Designing a minibinder for an acyl-homoserine-lactone synthase

How can one small protein satisfy a site where greasy side chains lie beside backbone hydrogen-bonding groups and positively charged arginines? That is the problem the acyl-homoserine-lactone synthase of Acinetobacter nosocomialis poses for this 92-residue binder. All structures and outcomes here are computed predictions, not measurements.

Target sequence: MNIIAGFQNNFSEGLYSKFKSYRYKVFVEHLGWELNCPHNEELDQFDKVDTAYVVAQDRDSNIIGCARLLPTTQPYLLGEIFPQLLNGIPLPCSPEIWELSRFSAVDFSNPPTTASQAVSSPVSIAILQEAINFARAQGAKQLITTSPLGVERLLRAAGFRAHRAGPPMTIDGYSMFACLIDV

Starting binder: NQLAELIKQFFFDDDWSFDNLDDFDYSALDEVDWSALEEKGKSKEDLEDLLKDEDNFDALESFLGENLDFFFKQLPEVDEYPLKNLDFFIFF

The two are predicted to dock like this:
């Protein structure tokens, strides 16, 4: 397994193309998110040249996991799309807080079939740790996420320090909350 | 089974509390094979003791988290909602 972290322009055209298709397979096909994705590639308005990514690959260079990192000093997903999750608290806007989004560790060549296999994914832990390491190198002290309910306890179970930035709400049929992860 | 429901509720309900145990059938724990947990020096009785007192919430969370693999084996296949989101740390 090989993990690469960097800004968008640090990725070759070939790898970036695979990355966009992987996001489509996870978030649109597998999870059923209603996103408008021409050419079966998943991108949104936050995917810019100065966006950072973490990408995990197997021995055959297939992508088996991903994450996206955005500085909160620029527009970001929680701030633009889900600000209600902060329950009236001012949006974070600090070089010490980065947003983590579009996180997945689905290996389509070897997908988990049981809940135990899914939560025991060493790929998930490795990607999250690399995201933390990258963000720390940028000066971050915290990551903020838009998370499904339950992820806070799963993060703690995996040894990460996580806590709620606001109460959970139901949005589009999902119970979700703003989660802080210490770097 | 009722252990599976307890685990699912504990991790995925936003307002889980010890009141959720009012309807829990503790005899369902006798149907579970505890041998894998017992190899680690833990037991069914450790869980039962933690469930008795709401002051044990933090200890209960730690106990479930330290033995997550054992407890998540009780859940159904990953293709069922909400377990599809257990692709561990899916972030929007």
């Amino acid at each position: 397994m090989n993990i690469i972290a960097g800004f968008q322009n640090n990725f070759s055209e070939g790898l970036y193309s695979k990355f966009k298709s992987y996001r489509y397979k996870v978030f649109v096909e597998h999870l059923g998110w209603e996103l408008n994705c021409p050419h079966n590639e998943e991108l949104d308005q936050f995917d810019k040249v100065d966006t950072a990514y973490v990408v995990a690959q197997d021995r055959d260079s297939n992508i088996i996991g991903c994450a996206r990192l955005l500085p909160t000093t620029q527009p970001y997903l929680l701030g633009e799309i889900f600000p209600q999750l902060l329950n009236g608290i001012p949006l974070p806007c600090s070089p010490e807080i980065w947003e983590l989004s579009r996180f997945s560790a689905v290996d389509f060549s070897n997908p988990p079939t049981t809940a135990s296999q899914a939560v025991s994914s060493p790929v998930s832990i490795a990607i999250l740790q690399e995201a933390i390491n990258f963000a720390r190198a940028q000066g971050a002290k915290q990551l903020i996420t838009t998370s499904p309910l339950g992820v806070e306890r799963l993060l703690r179970a995996a040894g990460f320090r996580a806590h709620r930035a606001g109460p959970p709400m139901t949005i589009d049929g999902y119970s979700m909350f703003a989660c802080l992860i210490d770097v | 089974n009722q252990l599976a429901e307890l685990i699912k509720q504990f991790f995925f309900d936003d307002d889980w509390s010890f009141d959720n145990l009012d309807d829990f059938d503790y005899s369902a724990l006798d149907e579970v094979d505890w041998s894998a947990l017992e190899e680690k020096g833990k037991s069914k009785e450790d869980l039962e003791d933690l469930l008795k007192d709401e002051d044990n919430f933090d200890a209960l969370e730690s106990f479930l988290g330290e033995n997550l693999d054992f407890f998540f084996k009780q859940l159904p296949e990953v293709d069922e909602y909400p377990l599809k989101n257990l692709d561990f740390f899916i972030f929007f």

Each mutant is built on and compared with the baseline, the best design so far. Replacements are always in the binder, and the residues it contacts are the target's.

How do K8I, Q9L, D87K and F92Y affect complex formation? Binder Lys8 and Gln9 have no steady partners, Asp87 hydrogen-bonds to His30, and the terminal Phe92 nestles among Trp33, Pro148, Tyr174 and Met176. The prediction is that it is probably disfavoured. No reliable pose emerges to show which replacement is responsible.

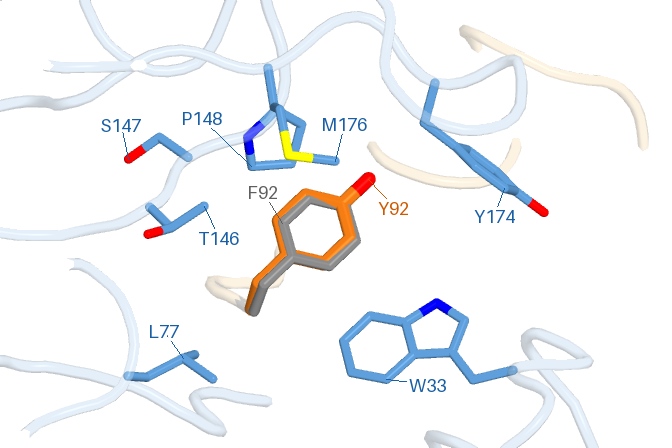
F92Y near target Trp33, Pro148, Tyr174 and Met176, with the old side chain gray, the new one orange and target residues blue. Dashes in these pictures mark polar contacts in a single prediction; a bond that most other predictions lack is treated as absent in the text.

What is the binding outcome of F72I, P76V, K84N and F89L? Binder Phe72 and Phe89 both touch Leu154, Pro76 grazes Ala115, and Lys84 rests on His30. No meaningful shift is predicted, and the baseline stays. Ile72 and Leu89 reach less of the target, while Val76 meets Val119 and Asn84 hydrogen-bonds to His30, so gains may offset losses.

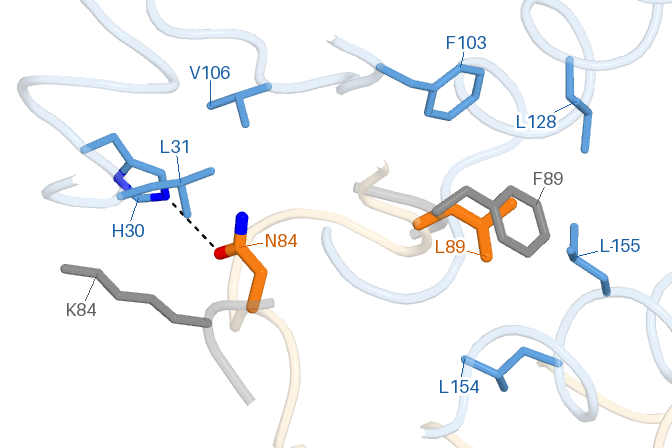
F89L and K84N near target His30, Phe103, Leu154 and Leu155.

Would K73T and F92Y strengthen the grip? Binder Lys73 lies against Ser116, and Phe92 adds backbone hydrogen bonds with Arg102 and Thr146 to its ring contacts. No, the predicted grip is far weaker. The binder cannot be placed with confidence, so neither replacement can be singled out.

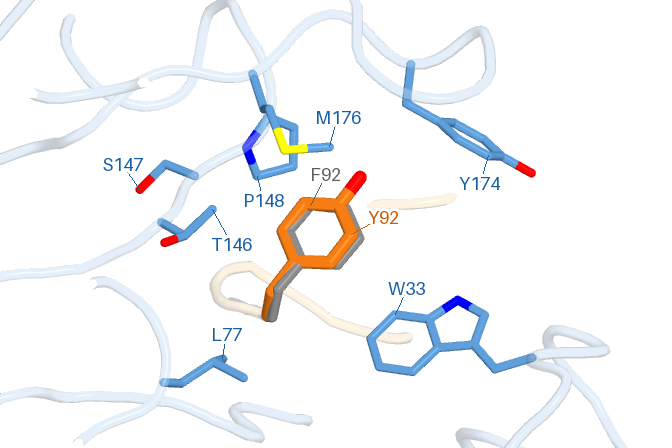
F92Y near target Trp33, Thr146 and Met176.

Would ordering F91N give a better binder? Phe91, in the binder's tail, sits among Leu100, Phe103, Val151 and Leu155. No, a worse binder is predicted, with no dependable pose. In this baseline, a small polar amide may seat the tail less well than the ring does.

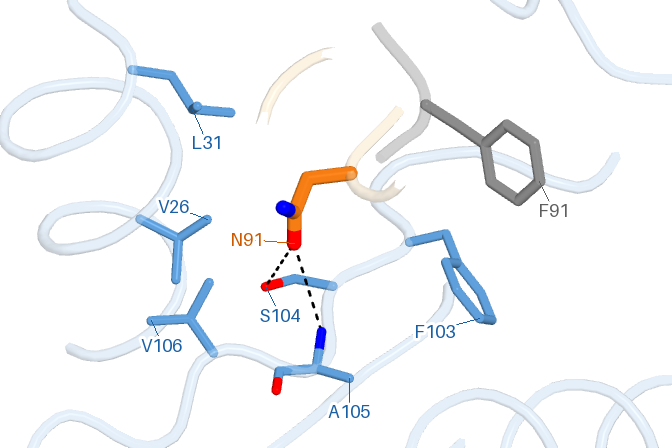
F91N near target Val26, Leu31 and Phe103, with the old binder laid onto the new pose.

Is F57E affinity-enhancing, affinity-reducing or affinity-neutral? Phe57, on the binder's sixth helix, leans against Arg153. It is predicted to be affinity-enhancing and becomes the baseline. Glu57 forms a salt bridge with Arg153, whose positive charge likely suits a carboxylate better than a ring.

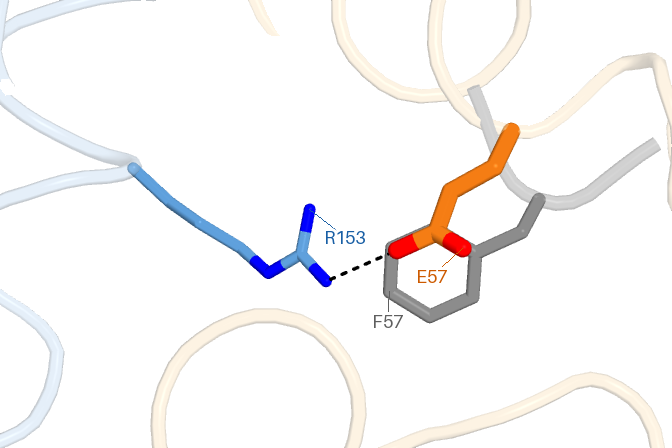
F57E beside target Arg153.

What does E66Q do to complex formation? Binder Glu66, on the same helix, has no lasting target contact. Formation is predicted to be unaffected, and the replacement is not kept. Gln66 finds no partner either, which probably explains why the charge matters little.

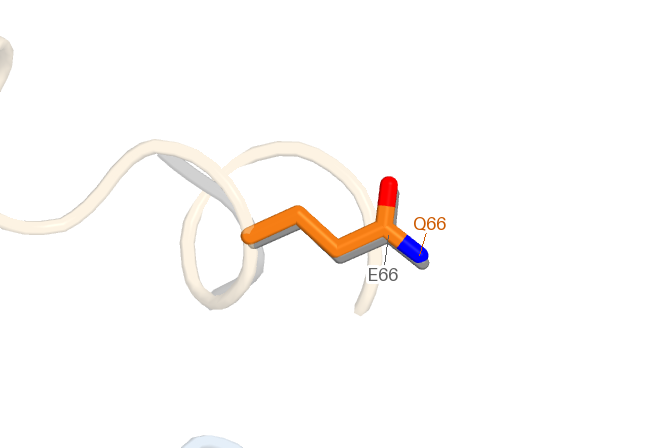
E66Q, with no target residue close enough to draw.

How does binding respond to L83K? Leu83, on the binder's seventh helix, makes no steady contact. A reduction is predicted. Lys83 only brushes His30 and Leu31, while binder Phe72 loses Ala115, suggesting that the lysine disturbs this pose without finding a useful partner.

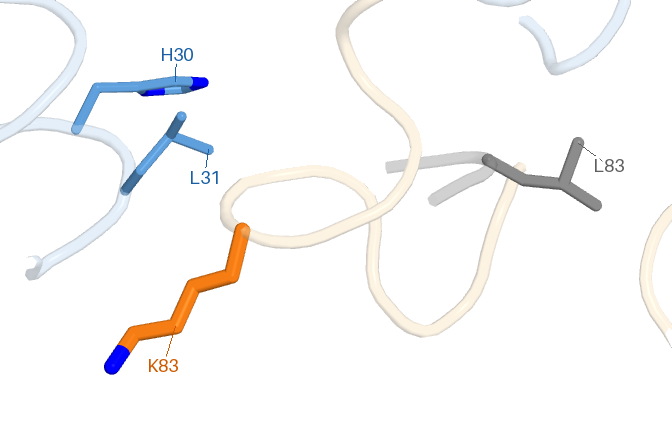
L83K near target His30 and Leu31, with the old binder laid onto the new pose.

Would D15W, E61W, D69K and F91V tighten the hold? Binder Asp15 has no steady partner, Glu61 pairs with Arg153 and Arg156, Asp69 hydrogen-bonds to Ser120, and Phe91 lies against Phe103. No, the modelled hold is far weaker, and no clear pose results. Lost acids and lost bulk could both contribute.

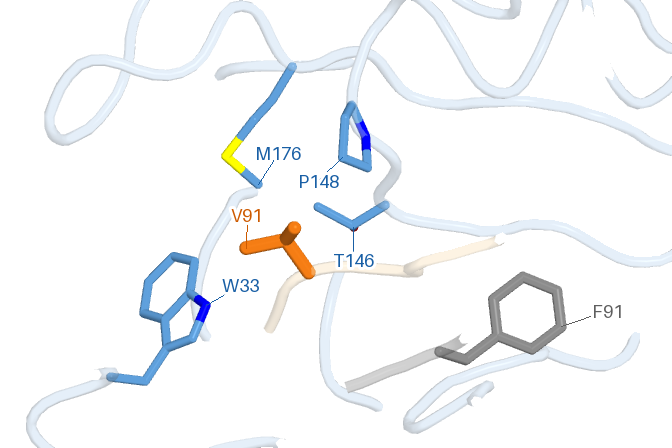
F91V near target Trp33, Pro148 and Met176, with the old binder laid onto the new pose.

Would a mutant with F12V, N85F, I90F and F92Y be a better one to order? Binder Phe12 touches Leu154, Asn85 skims Leu31, and Ile90 and Phe92 both meet Trp33. No, an equivalent binder is expected, so the baseline stands. Phe90 adds Pro148, and Tyr92 preserves the backbone bonds, so tyrosine appears tolerable in this company.

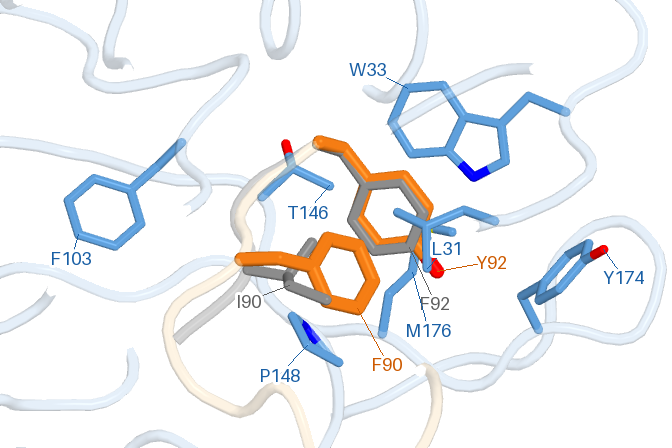
F92Y and I90F near target Leu31, Trp33, Pro148 and Met176.

How should D14P, P82F, L83K and F88G be categorised? Binder Asp14 forms a salt bridge with Arg164, Pro82 grazes Leu149, Leu83 lacks a partner, and Phe88 covers Ala115, Ala118, Val119 and Leu154. Together they are predicted to be strongly affinity-enhancing, and all are carried forward.

The pose shifts. Pro14 rests on Leu149 and Pro168, Phe82 and Gly88 make only glancing contacts, and binder Lys83 and Asp79 hydrogen-bond to the backbone of Thr113 and Ala115, respectively. Flexible glycine may let the tail resettle, but no single replacement earns the credit. Since L83K fares worse alone, its value seems to depend on context.

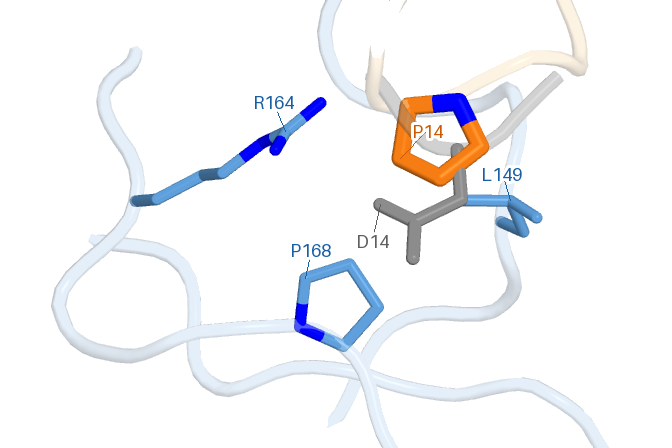
D14P near target Leu149, Arg164 and Pro168.

Does D87K change complex formation? Asp87, in the binder's tail, now lies against Leu31. The prediction leans toward disfavoured formation, with some doubt. Lys87 touches the same leucine, so the contacts offer no explanation.

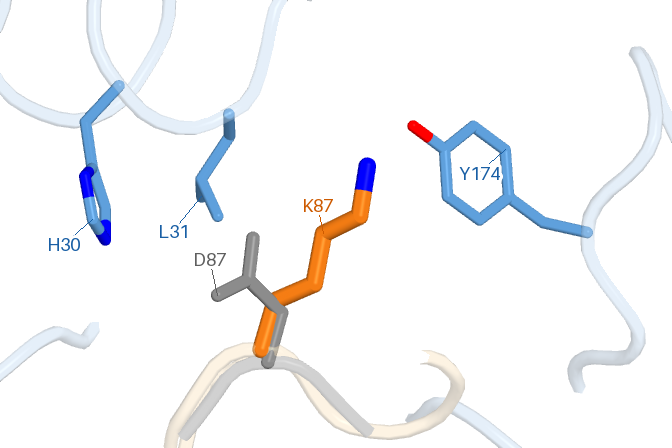
D87K near target His30, Leu31 and Tyr174.

What is the binding outcome of F89K? Binder Phe89 sits among Phe103, Val119, Val151 and Leu155. A slight improvement is predicted, giving a new baseline. Lys89 instead lies along Trp33, Pro148 and Tyr174 and hydrogen-bonds to that tyrosine. Its long carbon chain and polar tip plausibly suit this different patch.

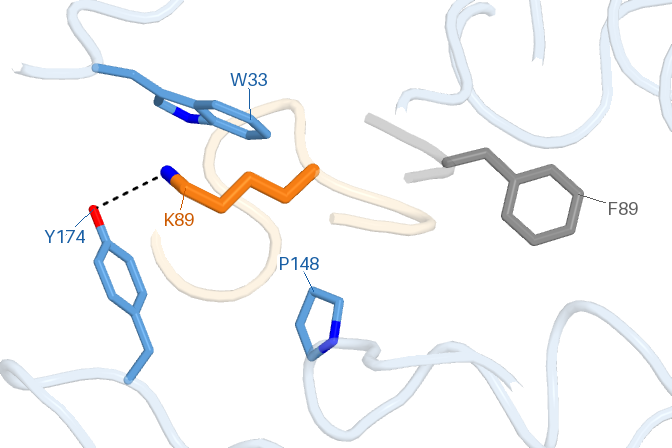
F89K near target Trp33, Pro148 and Tyr174, with the old binder laid onto the new pose.

Would P14Q and D87I strengthen the grip? Binder Pro14 touches Leu149, Pro168 and Arg164, while Asp87 now hydrogen-bonds to Tyr174. Yes, predicted binding strengthens slightly, and both are kept. Gln14 retains a backbone bond to Arg164, and Ile87 settles on Ala115 and Ala118. That nonpolar match may help, though it is not tested alone.

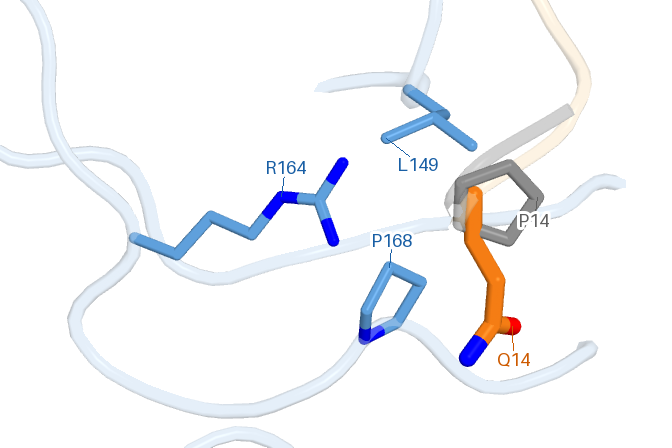
P14Q near target Leu149, Arg164 and Pro168.

Would ordering F72Q improve on the baseline? Phe72, on the binder's sixth helix, covers Thr114, Ala115 and Ser116. No, the prediction is an equivalent binder, which is not adopted. Gln72 hydrogen-bonds to Ser116 and the Ala115 backbone, apparently compensating for the missing ring.

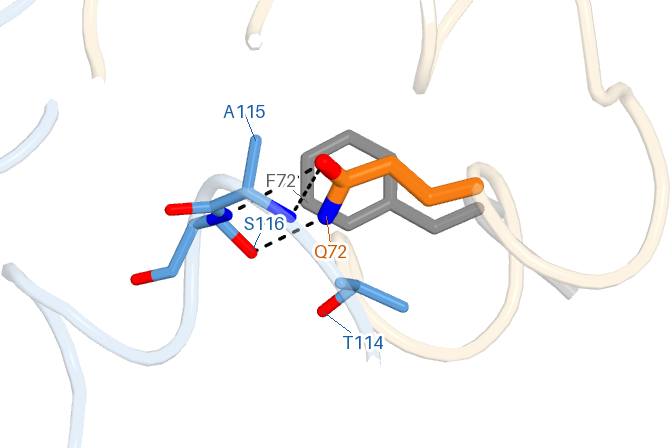
F72Q beside target Thr114, Ala115 and Ser116.

Which affinity category fits D13S, K83E, G88F and K89F? Binder Asp13 grazes Leu149, Gly88 skims Leu31 and Trp33, Lys83 bonds to the Thr113 backbone, and Lys89 bonds to Tyr174. The set is computed to be affinity-reducing. Phe88 reaches Trp33 and Tyr174, and Phe89 meets Val119 and Val151, but losing both lysine hydrogen bonds may outweigh this packing.

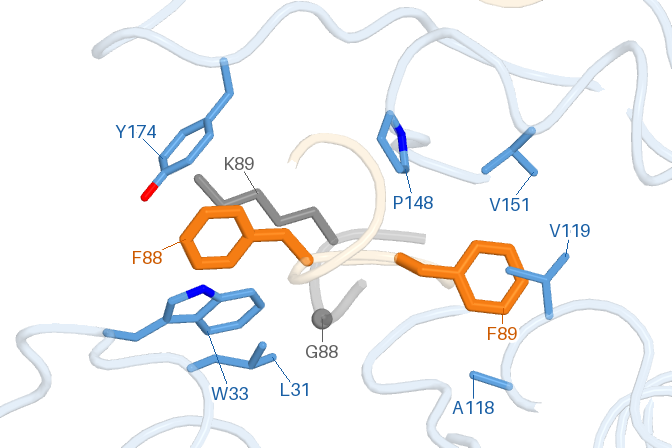
K89F and G88F near target Trp33, Val119, Val151 and Tyr174.

How does F91S affect complex formation? Binder Phe91 lies among Leu100, Val151, Leu155 and Ile181, pairing its backbone with Arg102 and Phe103. Formation is predicted to be about unchanged, and the baseline stays. Ser91 hydrogen-bonds to Asp172, and binder Lys89 gains a salt bridge with Glu34. This alternative polar arrangement may offset the lost ring, and the earlier F91N mutant lacks that lysine.

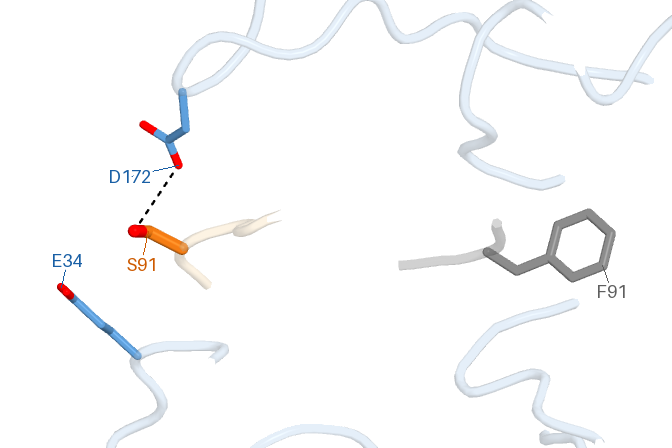
F91S near target Glu34 and Asp172, with the old binder laid onto the new pose.

What happens to binding with I90V? Binder Ile90 presses on Val119 and Val151, and its backbone bonds to Ser147. A reduction is predicted. Val90 makes only faint contacts and loses that bond, suggesting that it is too short for this spot.

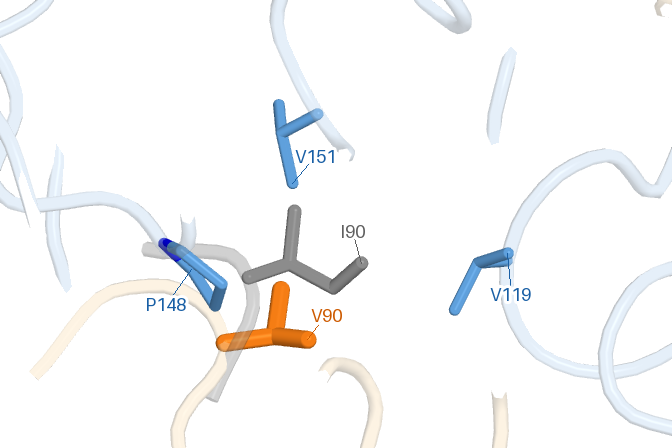
I90V near target Val119, Pro148 and Val151.

The best design overall carries D14Q, F57E, P82F, L83K, D87I, F88G and F89K, and is predicted to bind far better than the start.

Final binder: NQLAELIKQFFFDQDWSFDNLDDFDYSALDEVDWSALEEKGKSKEDLEDLLKDEDNEDALESFLGENLDFFFKQLPEVDEYFKKNLIGKIFF

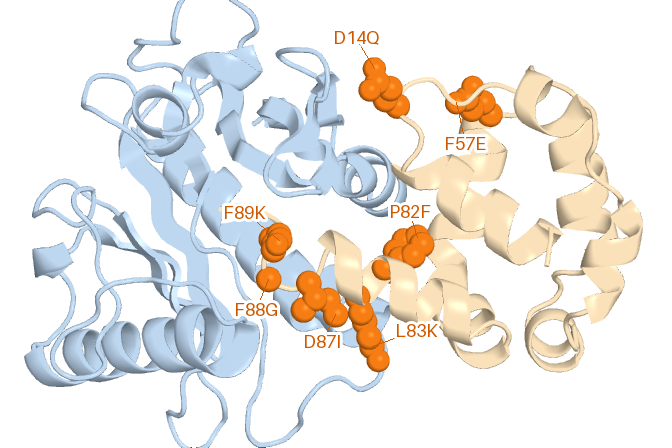
The final complex, with the target pale blue, the binder pale orange and side chains that differ from the start as orange spheres.

What, then, does this target want? The predictions favour acids at binder positions 57 and 61 facing target Arg153, with Glu61 also reaching Arg156 and the binder's Phe10 to Phe12 resting on the same target helix. Along target Thr113 to Ser116, they favour hydrogen-bonding partners at binder positions 69, 79 and, in the shifted pose, 83. Position 72 accepts either phenylalanine or glutamine.

In the binder's tail, they favour isoleucine over valine at 90 and, slightly, lysine over phenylalanine at 89. Phe91 and Phe92 combine hydrophobic packing with backbone pairing, although serine can serve at 91 in the final setting. The changes to avoid are asparagine at 91, shortening residue 90, replacing Lys83 and Lys89 as in the combination tried, and probably lysine at 87.